# Side-chain changes in a minibinder for a gluconate 2-dehydrogenase subunit 3 family protein

The surface this binder covers is mostly helical, with adjoining loops, and mixes aromatic and other nonpolar side chains with charged ones. It belongs to a gluconate 2-dehydrogenase subunit 3 family protein from Myxococcota. The binder has 69 residues and meets it mainly through strands and loops. All structures and binding outcomes here are computed, not measured.

Target sequence: MRLPRRKVLKAAIGLGALGLAGSVIGVLRSRGYDAARPKLVGLEPWQFVVVEHLARRVCAADAPGVVTPDDADVAGFVDAYVAKMPRRMRRDLGRFLGVVEQVAPAFSGFASRFSRLAPSDQDRVLASLESSASDLLRGGFEGIKALLFMGYYRDARTWRVIGYDGPRVDAAPP

Starting binder: EKQFVFLKKEDDTIIYAIVLIKEENGKVKSIHIILIKAKKGEFIKKKGKFKDLSLKEAEENFSPIYYYE

Each step changes binder residues in the baseline, the best design so far, which is initially the starting binder.

## Step 1: Leu35Phe + Gly48Ala

What happens when a strand residue and a loop residue both grow?

Prediction: The model makes binding less likely. Position 35 has no lasting target contact either way, while Ala48 grazes target Tyr153 as well as Ile162. The binder shifts, and its Leu20 loses target Trp159, which may explain the cost.

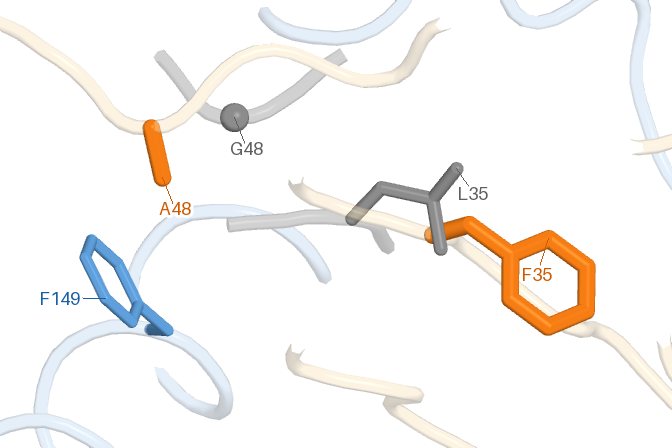
Gly48Ala and Leu35Phe with target Phe149, the old binder laid onto the new pose; old side chains are gray, new ones orange and target residues blue. In every panel, a dashed line is a polar contact in that particular model; the text follows the consensus of the predictions, so the two can differ.

## Step 2: Gln3His + Leu20Phe

How do rings fare at positions 3 and 20?

Prediction: Weaker binding is expected. In the baseline, Gln3 rests against target Phe77 and Met150, and Leu20 against target Arg154 and Trp159. The variant cannot be placed reliably, so neither ring can be singled out.

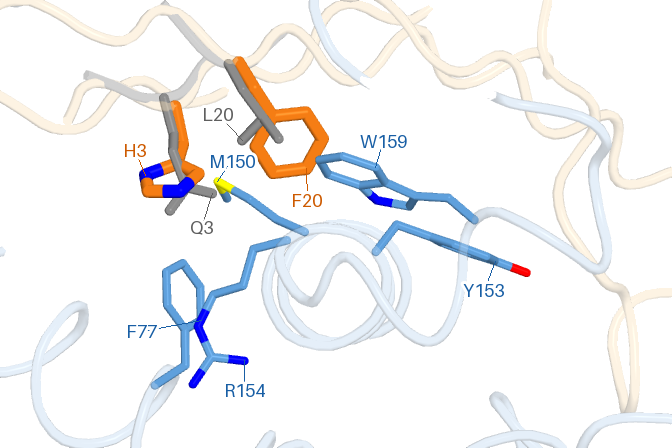
Leu20Phe and Gln3His with target Phe77, Met150, Tyr153, Arg154 and Trp159.

## Step 3: Gln3His + Leu35Phe

What if that histidine accompanies Phe35 instead?

Prediction: This design is far less likely to bind, by the model, and its position is uncertain. Of the replaced residues, only Gln3 holds the target steadily. Both changes have appeared in earlier setbacks, but neither alone.

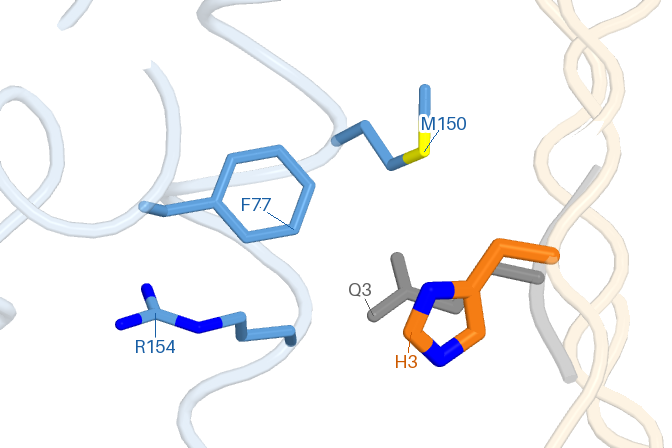
Gln3His with target Phe77, Met150 and Arg154.

## Step 4: Ile31Asp + Ile36Pro

What do aspartate and proline do in the third strand?

Prediction: Modelled binding is much weaker, with no dependable pose. Baseline Ile31 only brushes target Pro167 and Val169, but Ile36 lies against target Phe149 and Tyr153. Proline lacks a backbone amide hydrogen and may disrupt the strand, while aspartate brings charge to nonpolar neighbours.

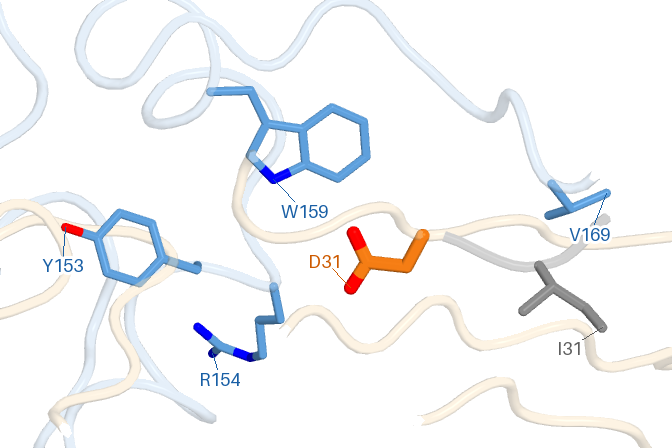
Ile31Asp, laid onto the earlier pose, with target Tyr153, Arg154, Trp159 and Val169.

## Step 5: Ile18Leu + Gly48Asp + Leu55Ile + Tyr66Thr

How does the binder respond to changes across its fold?

Prediction: Binding becomes far less likely, and the model settles on no arrangement. Baseline Gly48 and Leu55 make little contact, and Ile18 meets target Phe149 and Tyr153. Binder Tyr66 nestles among target Tyr81, Ala146, Leu147 and Met150 and hydrogen-bonds to the Gly143 backbone. Threonine probably cannot reach as far, though the other changes may contribute.

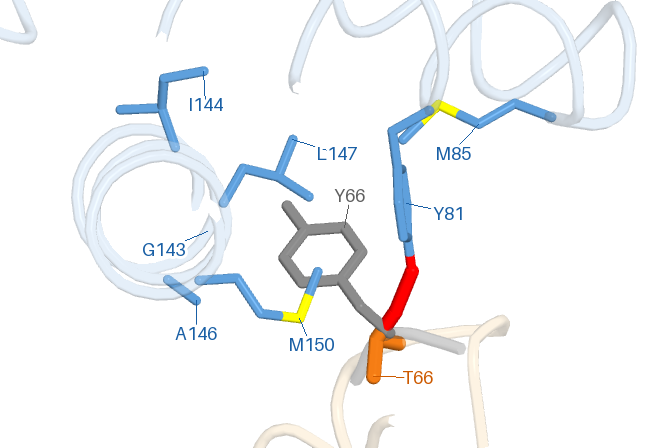
Tyr66Thr with target Tyr81, Gly143, Ala146, Leu147 and Met150.

## Step 6: Tyr16Ala + Lys49Ile

What follows from removing a ring and a charge?

Prediction: The variant is predicted to bind much more weakly and has no reliable placement. Baseline Lys49 only skims the target, whereas Tyr16 covers target Lys145, Ala146 and Phe149 and hydrogen-bonds to the Glu142 backbone. Losing the ring is the likelier cause.

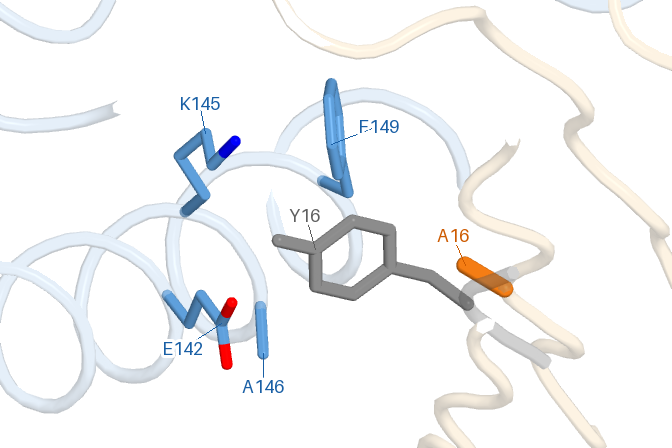
Tyr16Ala with target Glu142, Lys145, Ala146 and Phe149.

## Step 7: Ile18Val + Leu20Phe + Ala38Gln + Pro64Leu

What comes of reshaping nonpolar side chains and adding an amide?

Prediction: Tighter binding is expected, and this design becomes the baseline. Val18 keeps target Phe149 but releases Tyr153. Binder Phe20 takes up target Tyr153, keeping Arg154 and leaving Trp159. Gln38 hydrogen-bonds to target Lys145, which alanine hardly reached, while Leu64 gives up proline's contact with target Lys7.

The pose shifts, bringing binder Phe50 onto target Trp159. Phe20 was also part of the setback in step 2, so perhaps the smaller Val18 makes room for it, but no change is isolated.

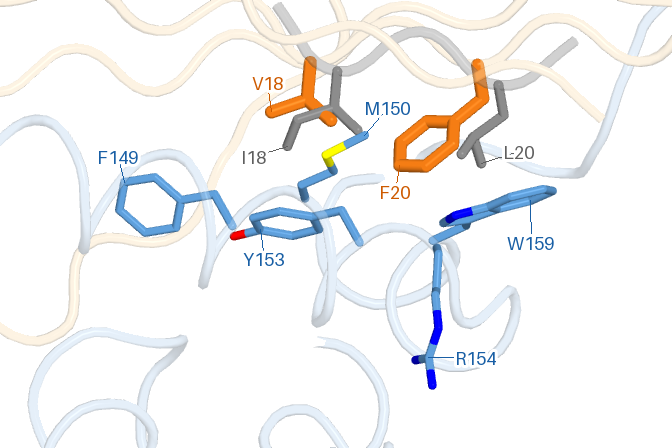
Leu20Phe and Ile18Val with target Phe149, Met150, Tyr153, Arg154 and Trp159.

## Step 8: Tyr16His + Phe20Lys + Gln38Glu + Ile44Met

How does a more polar binding face fare?

Prediction: By the model, it is less likely to bind. His16 retains target Ala146 and Phe149 but loses Glu142 and Lys145, and Lys20 makes only glancing contact. Glu38 forms a salt bridge with target Lys145 but sits near target Glu130, a like charge. Position 44 moves from target Leu126 to Arg57 and Asp123. Lost aromatic packing plausibly outweighs the gains.

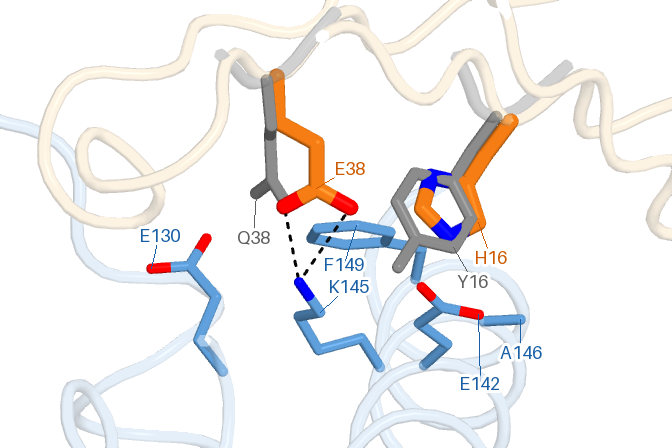
Tyr16His and Gln38Glu with target Glu130, Glu142, Lys145, Ala146 and Phe149.

## Step 9: Lys9Phe + Tyr66Asp

What if a charge becomes a ring, and a ring a charge?

Prediction: Computed binding weakens sharply, leaving no trustworthy pose. Phenylalanine cannot reproduce the salt bridge from Lys9 to target Glu142. Aspartate probably suits the nonpolar pocket around binder Tyr66 poorly, since burying charge is costly.

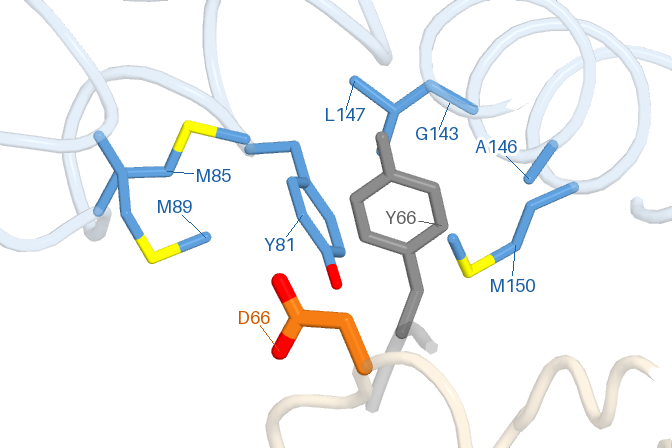
Tyr66Asp with target Tyr81, Met85, Met89, Gly143, Leu147 and Met150.

## Step 10: Gln38Asp + Tyr66Arg

How does a positive charge at 66 fare alongside a short acid at 38?

Prediction: The model finds binding far less likely and cannot place the binder confidently. Arginine is long but lacks tyrosine's ring, and aspartate may be too short to replace glutamine's bond to target Lys145.

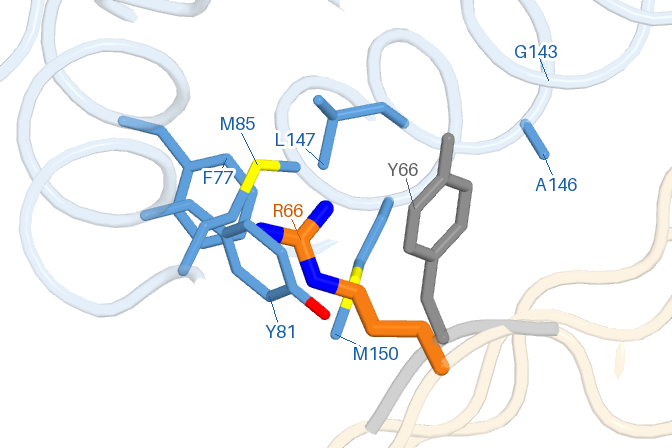
Tyr66Arg, laid onto the earlier pose, with target Tyr81, Gly143, Ala146, Leu147 and Met150.

## Step 11: Val5Thr + Gln38Tyr

What do these hydroxyl-bearing side chains do?

Prediction: Much weaker binding is predicted. Thr5 keeps valine's contact with target Ala146 but loses Met150. Tyr38 leans on target Phe149 instead of bonding to Lys145, and binder Ile65 leaves target Ala146. New salt bridges elsewhere apparently do not compensate.

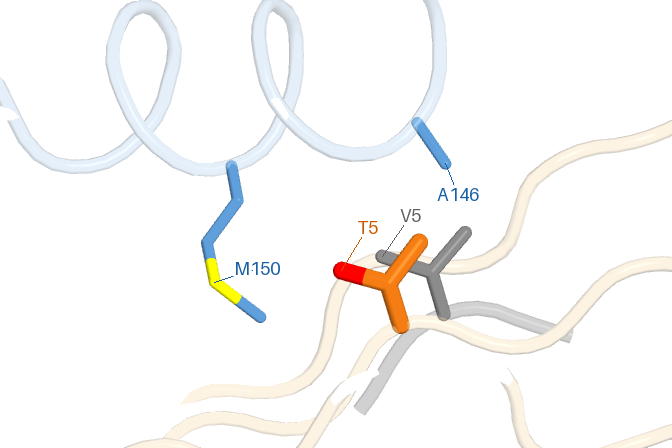
Val5Thr with target Ala146 and Met150.

## Step 12: Gln38Glu + Tyr67Phe

What happens when an amide becomes an acid and a ring loses its hydroxyl?

Prediction: Modelled binding is about unchanged, and the baseline stays. Glu38 turns the hydrogen bond with target Lys145 into a salt bridge, perhaps offset by repulsion from target Glu130. Position 67 still bonds to target Tyr81 through its own backbone, which needs no hydroxyl.

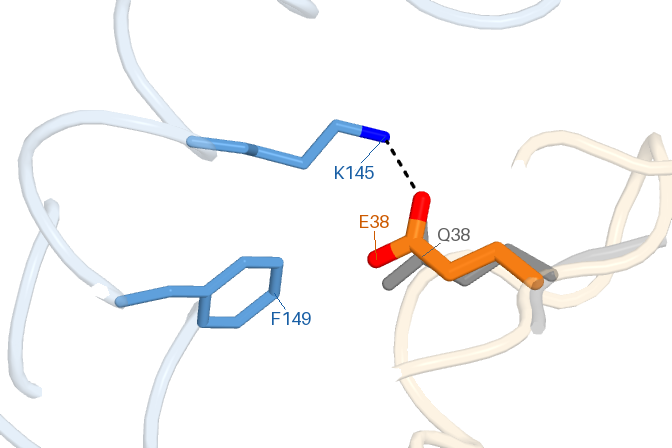
Gln38Glu with target Lys145 and Phe149.

## Step 13: Tyr16Glu + His32Trp

How do an acid at 16 and a larger ring at 32 fare?

Prediction: The pair is far less likely to bind, by the model, and has no clear pose. Glutamate removes tyrosine's ring and could repel target Glu142. Tryptophan may crowd the place where His32 meets target Trp159.

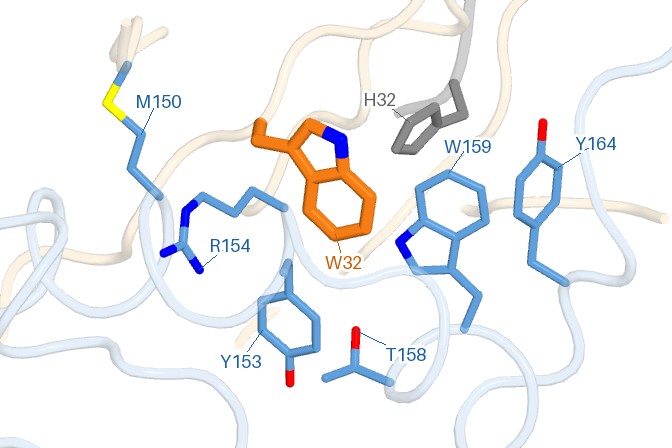
His32Trp, laid onto the earlier pose, with target Tyr153, Arg154, Trp159 and Tyr164.

## Step 14: Val28Leu + Lys45Gln

What results from lengthening a valine and neutralizing a loop lysine?

Prediction: Expected binding stays roughly level, so the baseline is kept. Position 28 has no persistent contact either way. Lys45 has backbone bonds to target Arg57 and Val58 and a salt bridge to target Asp62, whereas Gln45 merely grazes the surface. Relief of repulsion from target Arg57 may balance those losses.

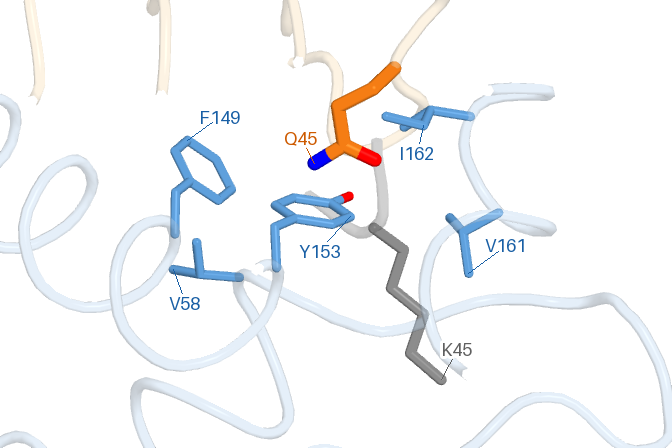
Lys45Gln, the old binder laid onto the new pose, with target Val58, Phe149 and Tyr153.

## Step 15: Ile36Leu + Glu69Arg

What do an isomer swap and a terminal charge reversal do?

Prediction: The design is predicted to bind more weakly. Leu36 still meets target Phe149 and Tyr153, and Arg69 loses a faint contact with target Lys84. Binder Val18 comes off target Phe149, suggesting disturbed packing, but the contacts give no clear cause.

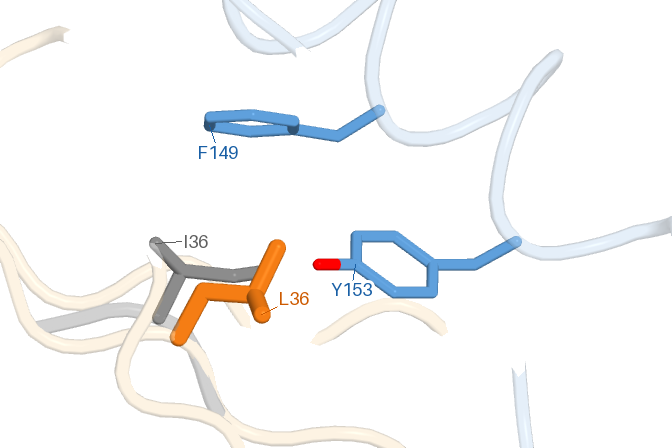
Ile36Leu with target Phe149 and Tyr153.

## Step 16: Val5Ala + Lys46Pro

What follows from trimming a strand residue and putting proline in a loop?

Prediction: Binding is far more likely, by the model, and both changes are kept. Ala5 holds target Met150 but releases Ala146, and Pro46 gives up lysine's light contacts. The binder shifts, so its Gln3 gains target Phe77 and a backbone bond to target Tyr81, and its Lys9 settles against target Glu142. Proline may stiffen the loop and alanine may allow a closer fit, though their effects cannot be separated.

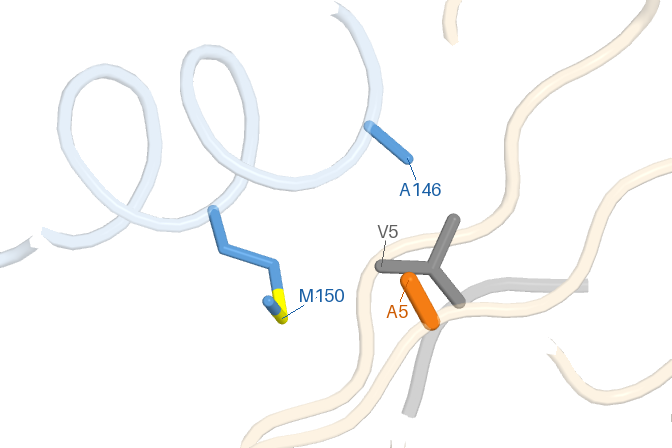
Val5Ala with target Ala146 and Met150.

## Val5Ala + Ile18Val + Leu20Phe + Ala38Gln + Lys46Pro + Pro64Leu

The best design combines steps 7 and 16. It is predicted to bind far more tightly than the starting binder, and its interface is modelled with confidence.

Final binder: EKQFAFLKKEDDTIIYAVVFIKEENGKVKSIHIILIKQKKGEFIKPKGKFKDLSLKEAEENFSLIYYYE

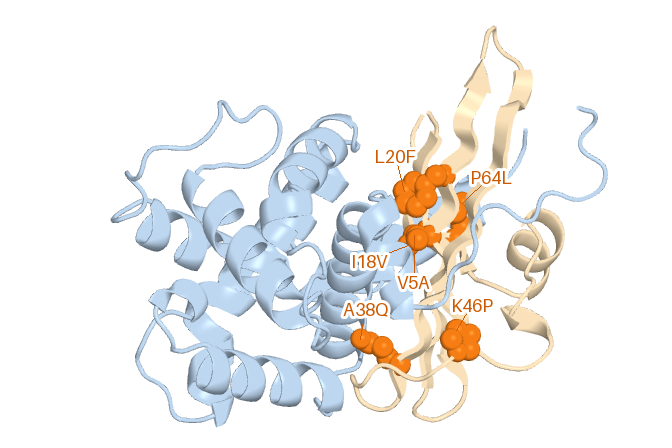
The final complex, with the target pale blue, the binder pale orange and side chains that differ from the start as orange spheres.

## What this target wants from a binder

The predictions favor tyrosine at binder positions 66 and 16. Tyr66 fills the pocket lined by target Tyr81, Met85, Met89, Leu147 and Met150 and bonds to the Gly143 backbone. Tyr16 covers the target helix from Glu142 to Phe149. Every design replacing either tyrosine fares worse, although each carries other changes too.

Nonpolar side chains at binder positions 18, 20, 34 and 36 cover the patch around target Phe149, Tyr153 and Trp159, with Val18 and Phe20 favored in combination. Polar partners complete the interface: binder Lys9 for target Glu142, binder His32 for target Tyr164, and glutamine, or apparently glutamate, at 38 for target Lys145. Alanine at 5 and proline at 46 are favored as a pair.

The predictions argue against short or charged replacements for the tyrosines, lysine at 20 and proline at 36, and against counting on new salt bridges to make up for lost packing.